Mutating an antibody Fv against a Nitrospira nucleotidyltransferase domain protein

The target was a nucleotidyltransferase domain-containing protein from Nitrospira sp.

Target sequence (residues cited without a prefix): MRTIDTLSAQEHAALSDLRKRVDEALPGRSLRWTLFGSRARGDAEPDSDMDVLLELDVERLDLATKRRIRRLAGEVSLKHGLVISFLLVDQVQARERGDYSILTNIREEGIPL

Starting Fv (heavy chain H: and light chain L:, each numbered sequentially): VH: EVQLQQSGAELVKPGASVKLSCTASGFLIRFGTIHWVKQRPEQGLEWIGRIRPRKGNTKYDPKFQGKATITADTSSNTAYLQLSSLTSEDTAVYYCARGRNMRYWGQGTTLTVSS VL: DIVLTQSQKFMSTSVGDRVSVTCKASQNVKNRLAWYQQKPGQSPKALIYSASTRQSGVPDRFTGSGSGTDFTLTISNVQSEDLAEYFCQQSYDFPFTFGGGTKLEIK

The predicted pose of the binder on its target:
């Protein structure tokens, strides 16, 4: 498993840019950012996505907000030459989804940001 | 807990096709790769290929080009291996595995091709 | 294709011993080498990835070493439950390939 110190300059720049854009679009709503997937596990292929878990202080995330966040990810992806993929988790999903083990596993395998 | 659950044993005739399944729990397959591996006693372990389910892009060992087709359905969190024009050489146990490091393996599916 | 050679197909040892399983790659695979244990009737179980990193839950008596072309899985203080076949596998370049395996027997 990689640590935050092992991320490339490109990966750091993309994540920093992504956080800035999302925080500007949804001030005060970011609870936790986790890099997960193959880039966090250390088993990435050259074209692997940058998989990001974003847990939001939003009770129920509507479709328009999801689309907005994903557009920001697309802009960052284009700018930095990395494909960013989001898993977005609202408060309903955090409390009531039967996939609690999935979120726990992501946090265990991932890199806190 | 992370698991890969594979479909049950298959007994098929030469010339047929079969589609084996591999369903993930504890993780989402769209955020990584699923690999397929063939095992025969005399031939050991052979990597067939892998899929990146988010976009469906695949890589295959050239030995399995035309024999194997790997697909995935992210909504059901399931990857598939289709084998065509079956012969006795396809009799084997088939495994799915998670990620480039293949940390987690399914339990295997035994395929028997017999007339 | 990168060929992985496990020169010893069979090894016999006793409980408490130390045994080394070797794997030689036909070209430099950096640290992209993994080790698997397969007990009779079971699927492979991952032991080591990135040449020397132990998977979670794997006992400390399993140690991976080496880089480039020469790799070793060392089992110290061998236990009766270590009766299995051990495979190396490279994930450096496609197609991924496996060693031929080493069957460990416990006297």
């Amino acid at each position: 498993m990689r640590t935050i110190d092992t991320l490339s300059a490109q990966e750091h720049a993309a994540l920093s840019d992504l956080r800035k854009r999302v925080d500007e679009a949804l001030p005060g709503r970011s609870l936790r950012w986790t890099l997960f997937g193959s880039r966090a596990r250390g088993d990435a292929e050259p074209d692997s996505d940058m998989d990001v878990l974003l847990e939001l202080d939003v009770e129920r995330l509507d479709l328009a907000t999801k689309r907005r966040i994903r557009r920001l990810a697309g802009e960052v992806s284009l700018k930095h030459g990395l494909v960013i993929s989001f898993l977005l988790v609202d408060q309903v999903q955090a409390r009531e989804r039967g996939d609690y083990s999935i979120l726990t596993n992501i946090r265990e395998e991932g890199i806190p940001l | 807990e992370v698991q890969l659950q594979q479909s049950g044993a298959e007994l098929v005739k030469p010339g047929a096709s079969v589609k084996l399944s591999c369903t993930a729990s504890g993780f989402l397959i769209r955020f990584g790769t699923i690999h397929w591996v063939k095992q025969r006693p005399e031939q050991g372990l052979e990597w067939i290929g892998r899929i990146r389910p988010r976009k469906g892009n695949t890589k295959y060992d050239p030995k399995f080009q035309g024999k194997a087709t790997i697909t995935a359905d992210t909504s059901s969190n399931t990857a598939y291996l289709q084998l065509s024009s079956l012969t006795s050489e396809d009799t084997a146990v088939y495994y799915c595995a998670r990620g480039r490091n293949m940390r987690y393996w399914g339990q295997g599916t035994t395929l028997t091709v017999s007339s | 294709d990168i060929v992985l050679t496990q020169s010893q197909k069979f090894m016999s040892t006793s409980v408490g011993d130390r045994v080394s399983v070797t794997c030689k790659a036909s070209q430099n695979v950096k640290n992209r080498l993994a080790w698997y244990q397969q007990k009779p009737g079971q699927s492979p179980k991952a032991l080591i990835y990135s040449a020397s990193t132990r998977q979670s839950g794997v006992p400390d008596r399993f140690t991976g070493s080496g880089s480039g072309t020469d790799f070793t899985l060392t089992i110290s203080n061998v236990q009766s439950e270590d009766l299995a076949e051990y495979f190396c596998q490279q994930s450096y370049d496609f197609p991924f390939t496996f060693g031929g395996g080493t069957k460990l027997e416990i006297k």

Every structure and ranking below was a computed prediction rather than a measurement.

1. With the starting Fv as the template, lysine in place of H:Arg54, alanine in place of H:Asn101 and serine in place of L:Phe94 ranked far worse. In CDR-H2, H:Arg54 had formed a salt bridge with target Asp49 and a hydrogen bond with Ser85, while H:Asn101 and L:Phe94 lay against Asp43 and Glu45. Lysine keeps the charge but offers fewer hydrogen-bonding directions. The mutant could not be placed reliably on the target, so its contacts were unknown.

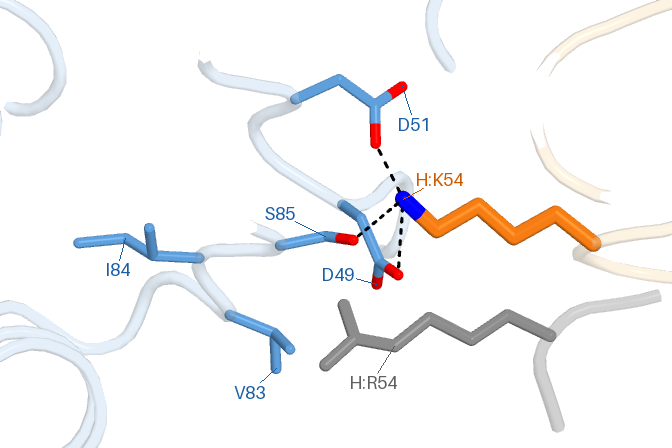
Lysine in place of H:Arg54 near target Asp49, Asp51 and Ser85, with the old side chain gray, the new one orange and target residues blue. The close-ups each come from a single predicted structure, whose polar contacts are dashed; the discussion ignores those that don't recur across predictions.

2. A mutant with lysine in place of H:Arg98 and histidine in place of L:Phe94 also ranked far worse, with an uncertain binding geometry. H:Arg98, in CDR-H3, had paired with Glu109 on a target helix despite the nearby positive charge of Arg41. The shorter lysine may have bridged less well, or the smaller, more polar histidine may have covered Glu45 poorly.

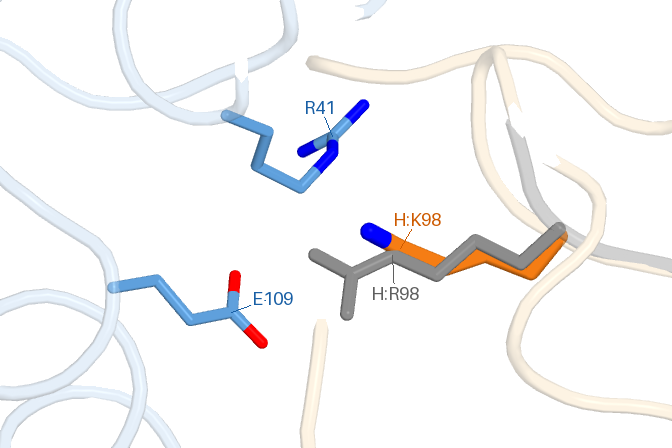
Lysine in place of H:Arg98, overlaid on the template's pose beside target Arg41 and Glu109.

3. Glutamine in place of H:Gly26 and glutamate in place of H:Phe31, both in CDR-H1, ranked far below the template. The glycine backbone had hydrogen-bonded to Asn105, and the phenyl ring had rested against Phe36, Asp51, Phe86 and Leu87. No dependable complex emerged, but a carboxylate would be expected to suit neither the hydrophobic residues nor the negative Asp51.

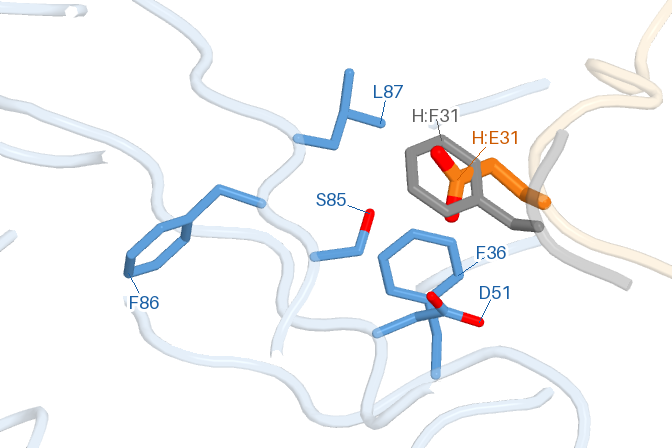
Glutamate in place of H:Phe31, overlaid on the template's pose among target Phe36, Asp51, Phe86 and Leu87.

4. Phenylalanine in place of H:Arg52, tyrosine in place of H:Arg54 and lysine in place of H:Arg100 gave a far worse ranking. All three arginines had faced one acidic target loop: H:Arg52 bridged Glu45 and Asp47, H:Arg54 bridged Asp49, and H:Arg100 lay along Asp43 to Glu45, hydrogen-bonding to the Ala44 backbone. Losing two positive charges there plausibly explained why the mutant found no definite position.

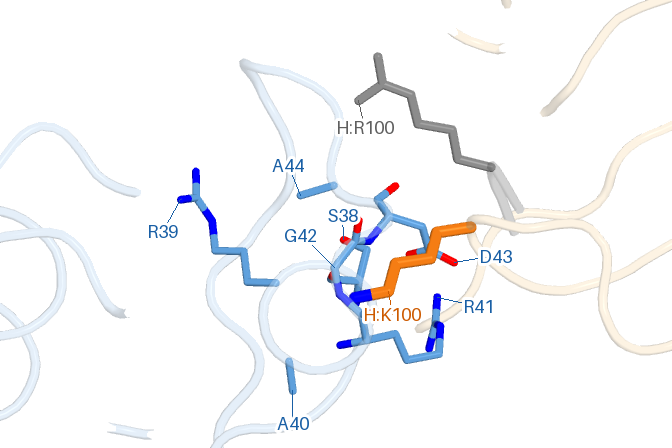
Lysine in place of H:Arg100, overlaid on the template's pose near target Gly42, Asp43 and Ala44.

5. The mutant carrying lysine in place of both H:Arg98 and H:Tyr104 ranked far worse, and its placement was unreliable. The arginine had made a salt bridge with Glu109, which the tyrosine only grazed. Extra positive charge near that glutamate was evidently not enough, perhaps because Arg41 was also close. Lysine at H:98 had now appeared in two poor mutants, though never alone.

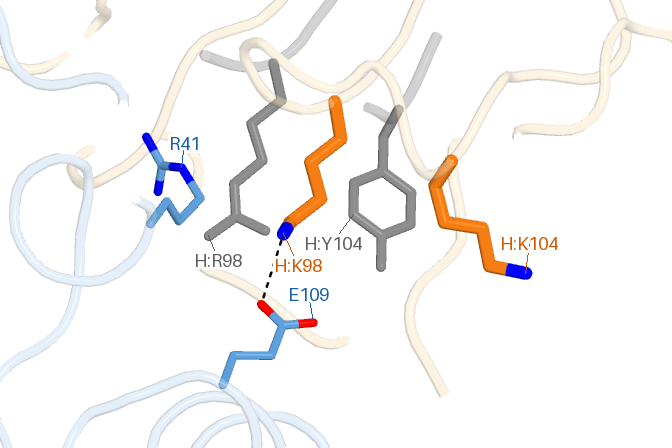
Lysines in place of H:Arg98 and H:Tyr104, with target Arg41 and Glu109.

6. Glutamine in place of H:Arg50, alanine in place of H:Gly99 and lysine in place of H:Arg103 ranked much worse. Only H:Arg50 had made a substantial contact, a salt bridge with Glu45 that neutral glutamine cannot reproduce. H:Gly99 had just brushed Asp43, and H:Arg103 had no lasting partner. The lost charge was the obvious suspect, although without a trustworthy model a change in CDR-H3 shape could not be excluded.

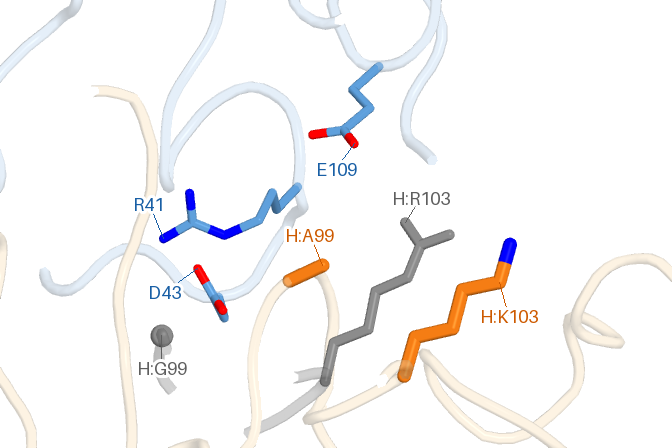
Lysine in place of H:Arg103 and alanine in place of H:Gly99, with target Arg41, Asp43 and Glu109.

7. Alanine in place of H:Phe31, arginine in place of H:Gly32 and glutamine in place of H:Asn101 together ranked far worse and left the complex ill defined. Alanine removed the ring that had covered Phe36 and Leu87. The new arginine added bulk and like charge where glycine had skimmed Arg41, and glutamine lengthened a side chain already against Asp43. Any of these could have contributed.

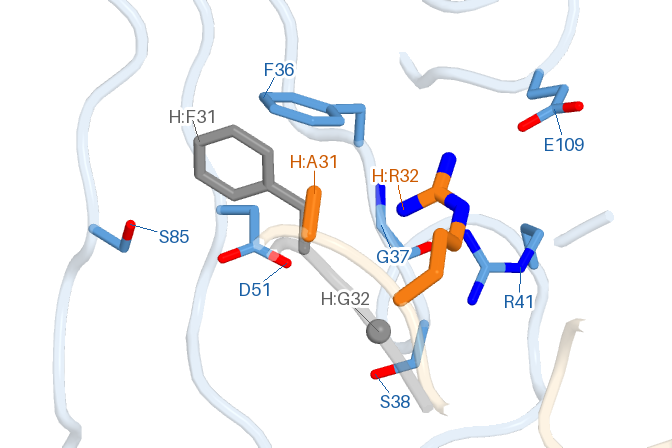
Alanine in place of H:Phe31 and arginine in place of H:Gly32, overlaid on the template's pose near target Phe36, Arg41 and Asp51.

8. Alanine in place of H:Leu28, with tyrosine in place of both H:Phe31 and L:Arg32, ranked far worse. H:Leu28 had contacted Leu87 and Ile102, extending the hydrophobic patch covered by H:Phe31. In CDR-L1, L:Arg32 had donated a hydrogen bond to the Gly42 backbone. Two separate parts of the interface changed at once, and the uncertain model did not show which mattered.

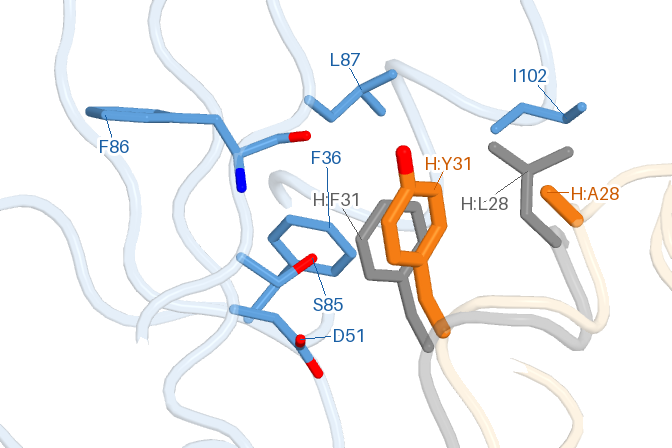
Tyrosine in place of H:Phe31 and alanine in place of H:Leu28, overlaid on the template's pose near target Phe36, Leu87 and Ile102.

9. A mutant with isoleucine in place of H:Leu28, tryptophan in place of H:Asn101 and phenylalanine in place of H:Tyr104 ranked well below the template, with no credible docking position. Isoleucine branches closer to the backbone than leucine and may have fitted Leu87 and Ile102 differently. Tryptophan could have crowded Asp43, while phenylalanine altered only a marginal contact with Glu109.

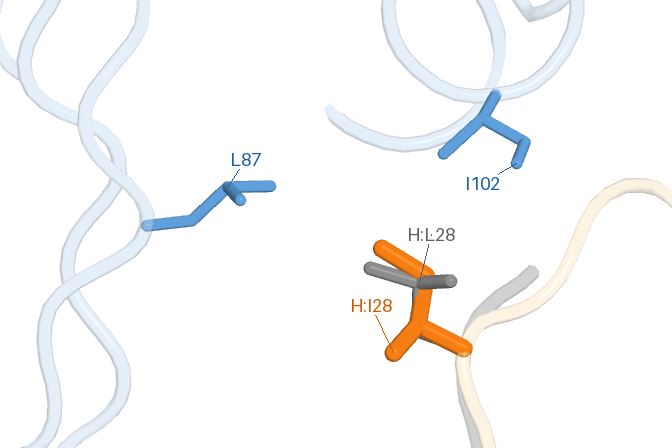
Isoleucine in place of H:Leu28, overlaid on the template's pose beside target Leu87 and Ile102.

10. Arginine in place of H:Lys55 and tryptophan in place of L:Arg32 ranked better, and this mutant became the template. The CDR-H2 lysine had made no consistent contact, whereas the longer arginine joined H:Arg54 in a salt bridge to Asp49. The tryptophan gave up the hydrogen bond to Gly42 and instead lay against Asp43. Both new contacts were plausible gains, but neither mutation was tested alone.

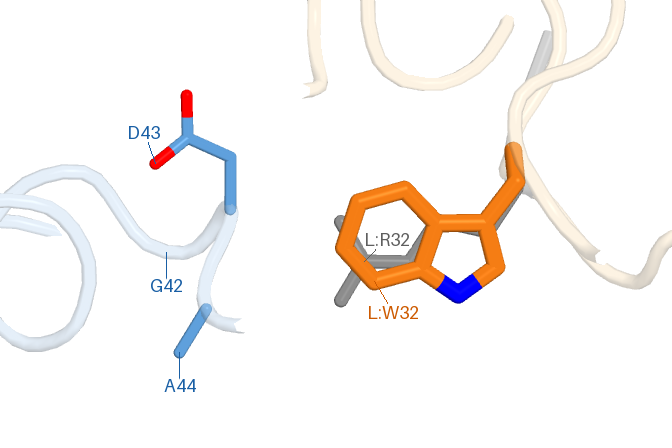
Tryptophan in place of L:Arg32, with target Gly42, Asp43 and Ala44.

11. On the new template, isoleucine in place of H:Leu28 and tyrosine in place of H:Arg55 ranked far worse. Tyrosine could not maintain the newly acquired salt bridge with Asp49, and isoleucine again reshaped the side chain facing Leu87 and Ile102. The mutant's placement was too doubtful to separate these effects.

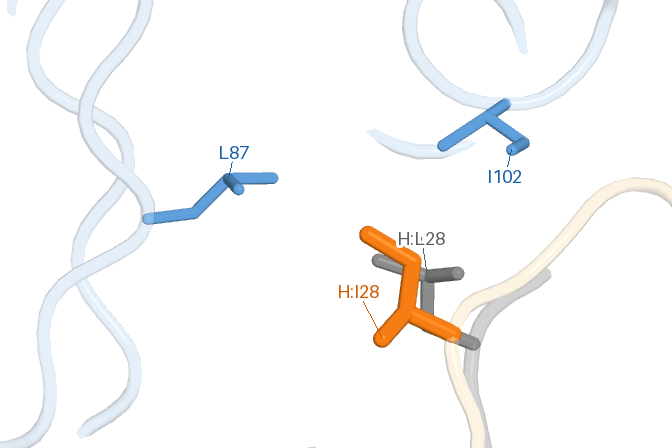
Isoleucine in place of H:Leu28, with target Leu87 and Ile102.

12. Serine in place of H:Arg50, valine in place of H:Arg55 and glutamate in place of L:Ser50 produced a far worse ranking and no convincing complex. The arginines had bridged Glu45 and Asp49, while the CDR-L2 serine had no regular contact. Removing two positive charges and adding a negative one probably made the Fv a poorer match for the acidic loop.

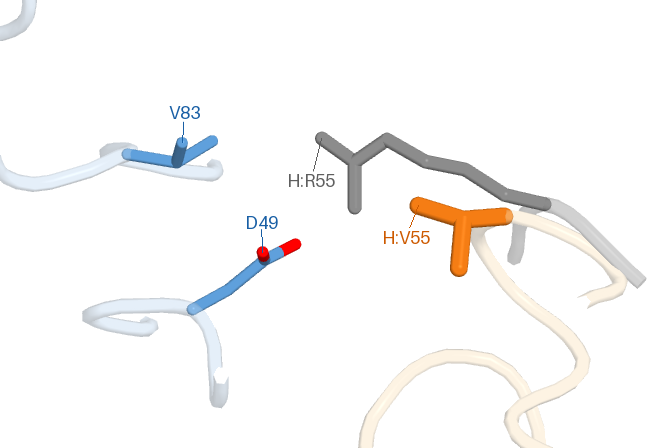
Valine in place of H:Arg55, overlaid on the template's pose near target Asp49 and Val83.

13. Tyrosine in place of H:Phe31, isoleucine in place of H:Arg52 and arginine in place of L:Trp32 ranked far worse, without a reliable geometry. H:Arg52 had bridged Glu45 and Asp47 and hydrogen-bonded to Ser48, none of which isoleucine can do, so it was the likeliest cause. The other mutations added a hydroxyl to the ring facing Phe36 and removed the indole from Asp43.

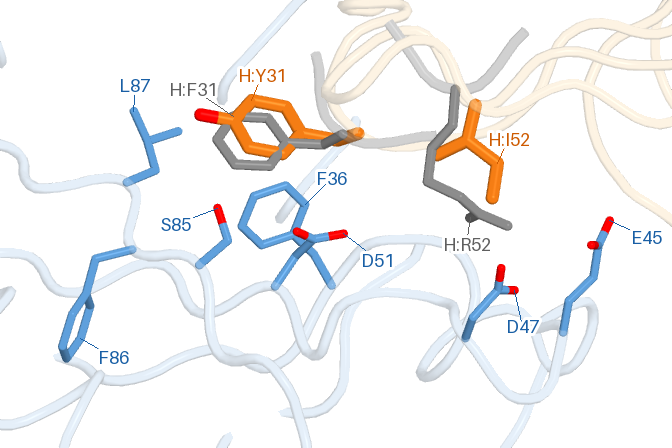
Tyrosine in place of H:Phe31 and isoleucine in place of H:Arg52, with target Phe36, Glu45, Asp47 and Leu87.

14. Alanine in place of H:Leu28, tyrosine in place of H:Phe31 and serine in place of H:Thr33 ranked far better and gave the next template. Alanine kept the contact with Ile102 but not Leu87. Tyrosine stayed against Phe36, left Asp51 and Ser85 to Leu87, and made a backbone hydrogen bond with Arg41. Serine lost threonine's slight contact with Glu45. Elsewhere, H:Arg54 gained a salt bridge with Asp51, and H:Arg30 no longer sat near the like-charged Arg70, although backbone hydrogen bonds from H:Gly26 to Asn105 and from H:Arg30 to Phe86 disappeared. CDR-H1 seemed to have resettled with better electrostatics. The same alanine and tyrosine had ranked far worse in mutant 8, so their effect apparently depended on the residues at H:33, H:55 or L:32.

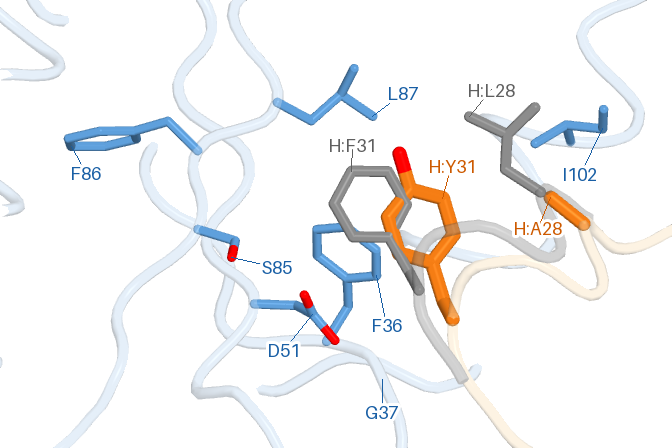
Tyrosine in place of H:Phe31 and alanine in place of H:Leu28, with target Phe36, Asp51, Leu87 and Ile102.

15. Methionine in place of H:Ala28, lysine in place of H:Gly32 and glutamate in place of H:Arg52 ranked far below this template, and the predicted arrangement was unreliable. The arginine had lain against Glu45, bridged Asp47 and hydrogen-bonded to Ser48, so reversing its charge probably introduced repulsion. Lysine brought like charge toward Arg41, and methionine added bulk beside Ile102.

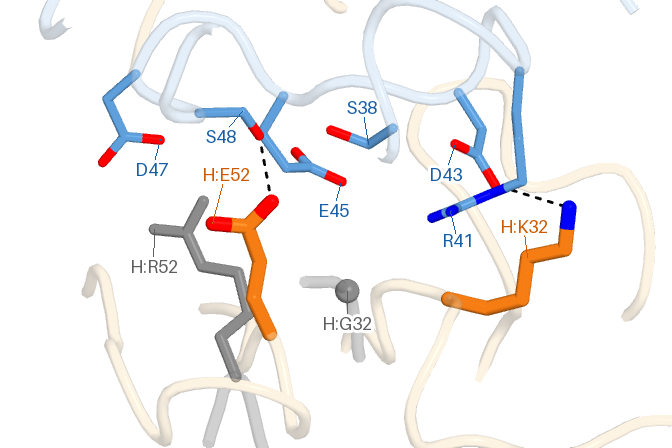
Glutamate in place of H:Arg52 and lysine in place of H:Gly32, with target Arg41, Glu45, Asp47 and Ser48.

16. With lysine in place of both H:Arg98 and H:Gly99, the mutant ranked far worse and could not be positioned with confidence. H:Arg98 by now hydrogen-bonded to Asn105 as well as bridging Glu109, a double role better suited to a guanidinium group than to an amine. Lysine at H:99 might have complemented nearby Asp43, but replacing glycine may also have strained or crowded the loop.

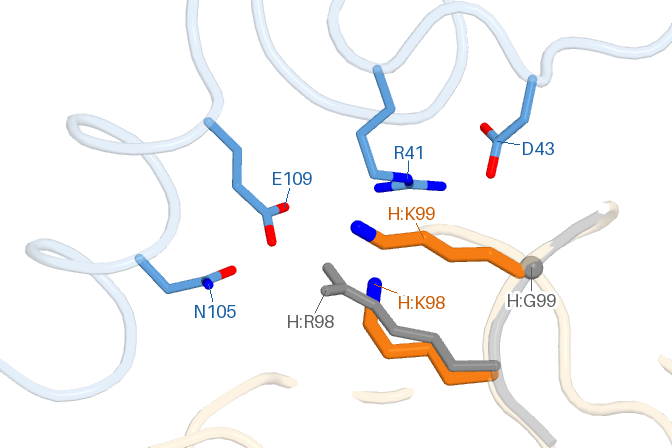
Lysines in place of H:Arg98 and H:Gly99, overlaid on the template's pose near target Arg41, Asp43, Asn105 and Glu109.

17. Tyrosine in place of H:Arg52, with leucine in place of both H:Arg98 and L:Phe94, ranked far worse and yielded no well-defined complex. Neutral side chains could not sustain the salt bridges with Asp47 and Glu109. Those losses probably outweighed the change at L:Phe94, which in this template only grazed Glu45.

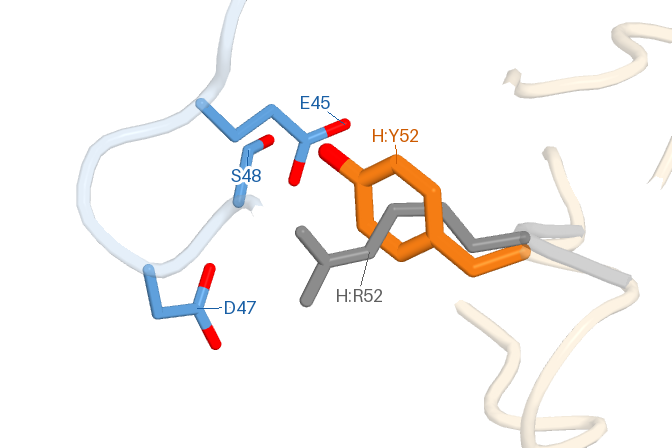
Tyrosine in place of H:Arg52, overlaid on the template's pose near target Glu45, Asp47 and Ser48.

Mutant 14 was the best overall, ranking far better than the start with a confidently predicted interface. It carried H:Arg55 and L:Trp32 from mutant 10, together with H:Ala28, H:Tyr31 and H:Ser33.

Final Fv: VH: EVQLQQSGAELVKPGASVKLSCTASGFAIRYGSIHWVKQRPEQGLEWIGRIRPRRGNTKYDPKFQGKATITADTSSNTAYLQLSSLTSEDTAVYYCARGRNMRYWGQGTTLTVSS VL: DIVLTQSQKFMSTSVGDRVSVTCKASQNVKNWLAWYQQKPGQSPKALIYSASTRQSGVPDRFTGSGSGTDFTLTISNVQSEDLAEYFCQQSYDFPFTFGGGTKLEIK

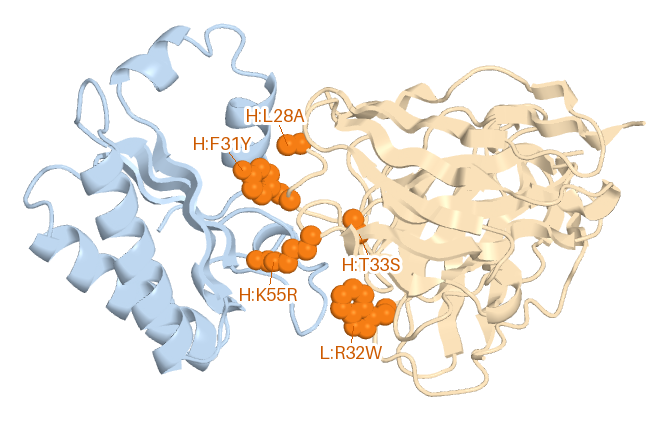
The whole final complex, with the target pale blue, the Fv pale orange and side chains that differ from the start as orange spheres.

Above all, the predictions favored arginines facing the target's acidic residues: H:Arg50 at Glu45, H:Arg52 at Asp47, H:Arg54 at Asp49 and Asp51, H:Arg55 at Asp49, and H:Arg98 at Glu109. H:Arg100 and the broad ring of L:Trp32 covered Asp43. In CDR-H1, they favored an aromatic residue at H:31 against Phe36 and, in the final setting, a small one at H:28 against Ile102, accompanied by serine at H:33.

They disfavored neutral or acidic replacements for those heavy-chain arginines, and even lysine at H:54, H:98 or H:100. They also disfavored losing the ring at H:31 and placing long positive side chains at H:32, beside Arg41. Because every mutant combined several mutations, these preferences were inferences about combinations rather than established effects of single residues.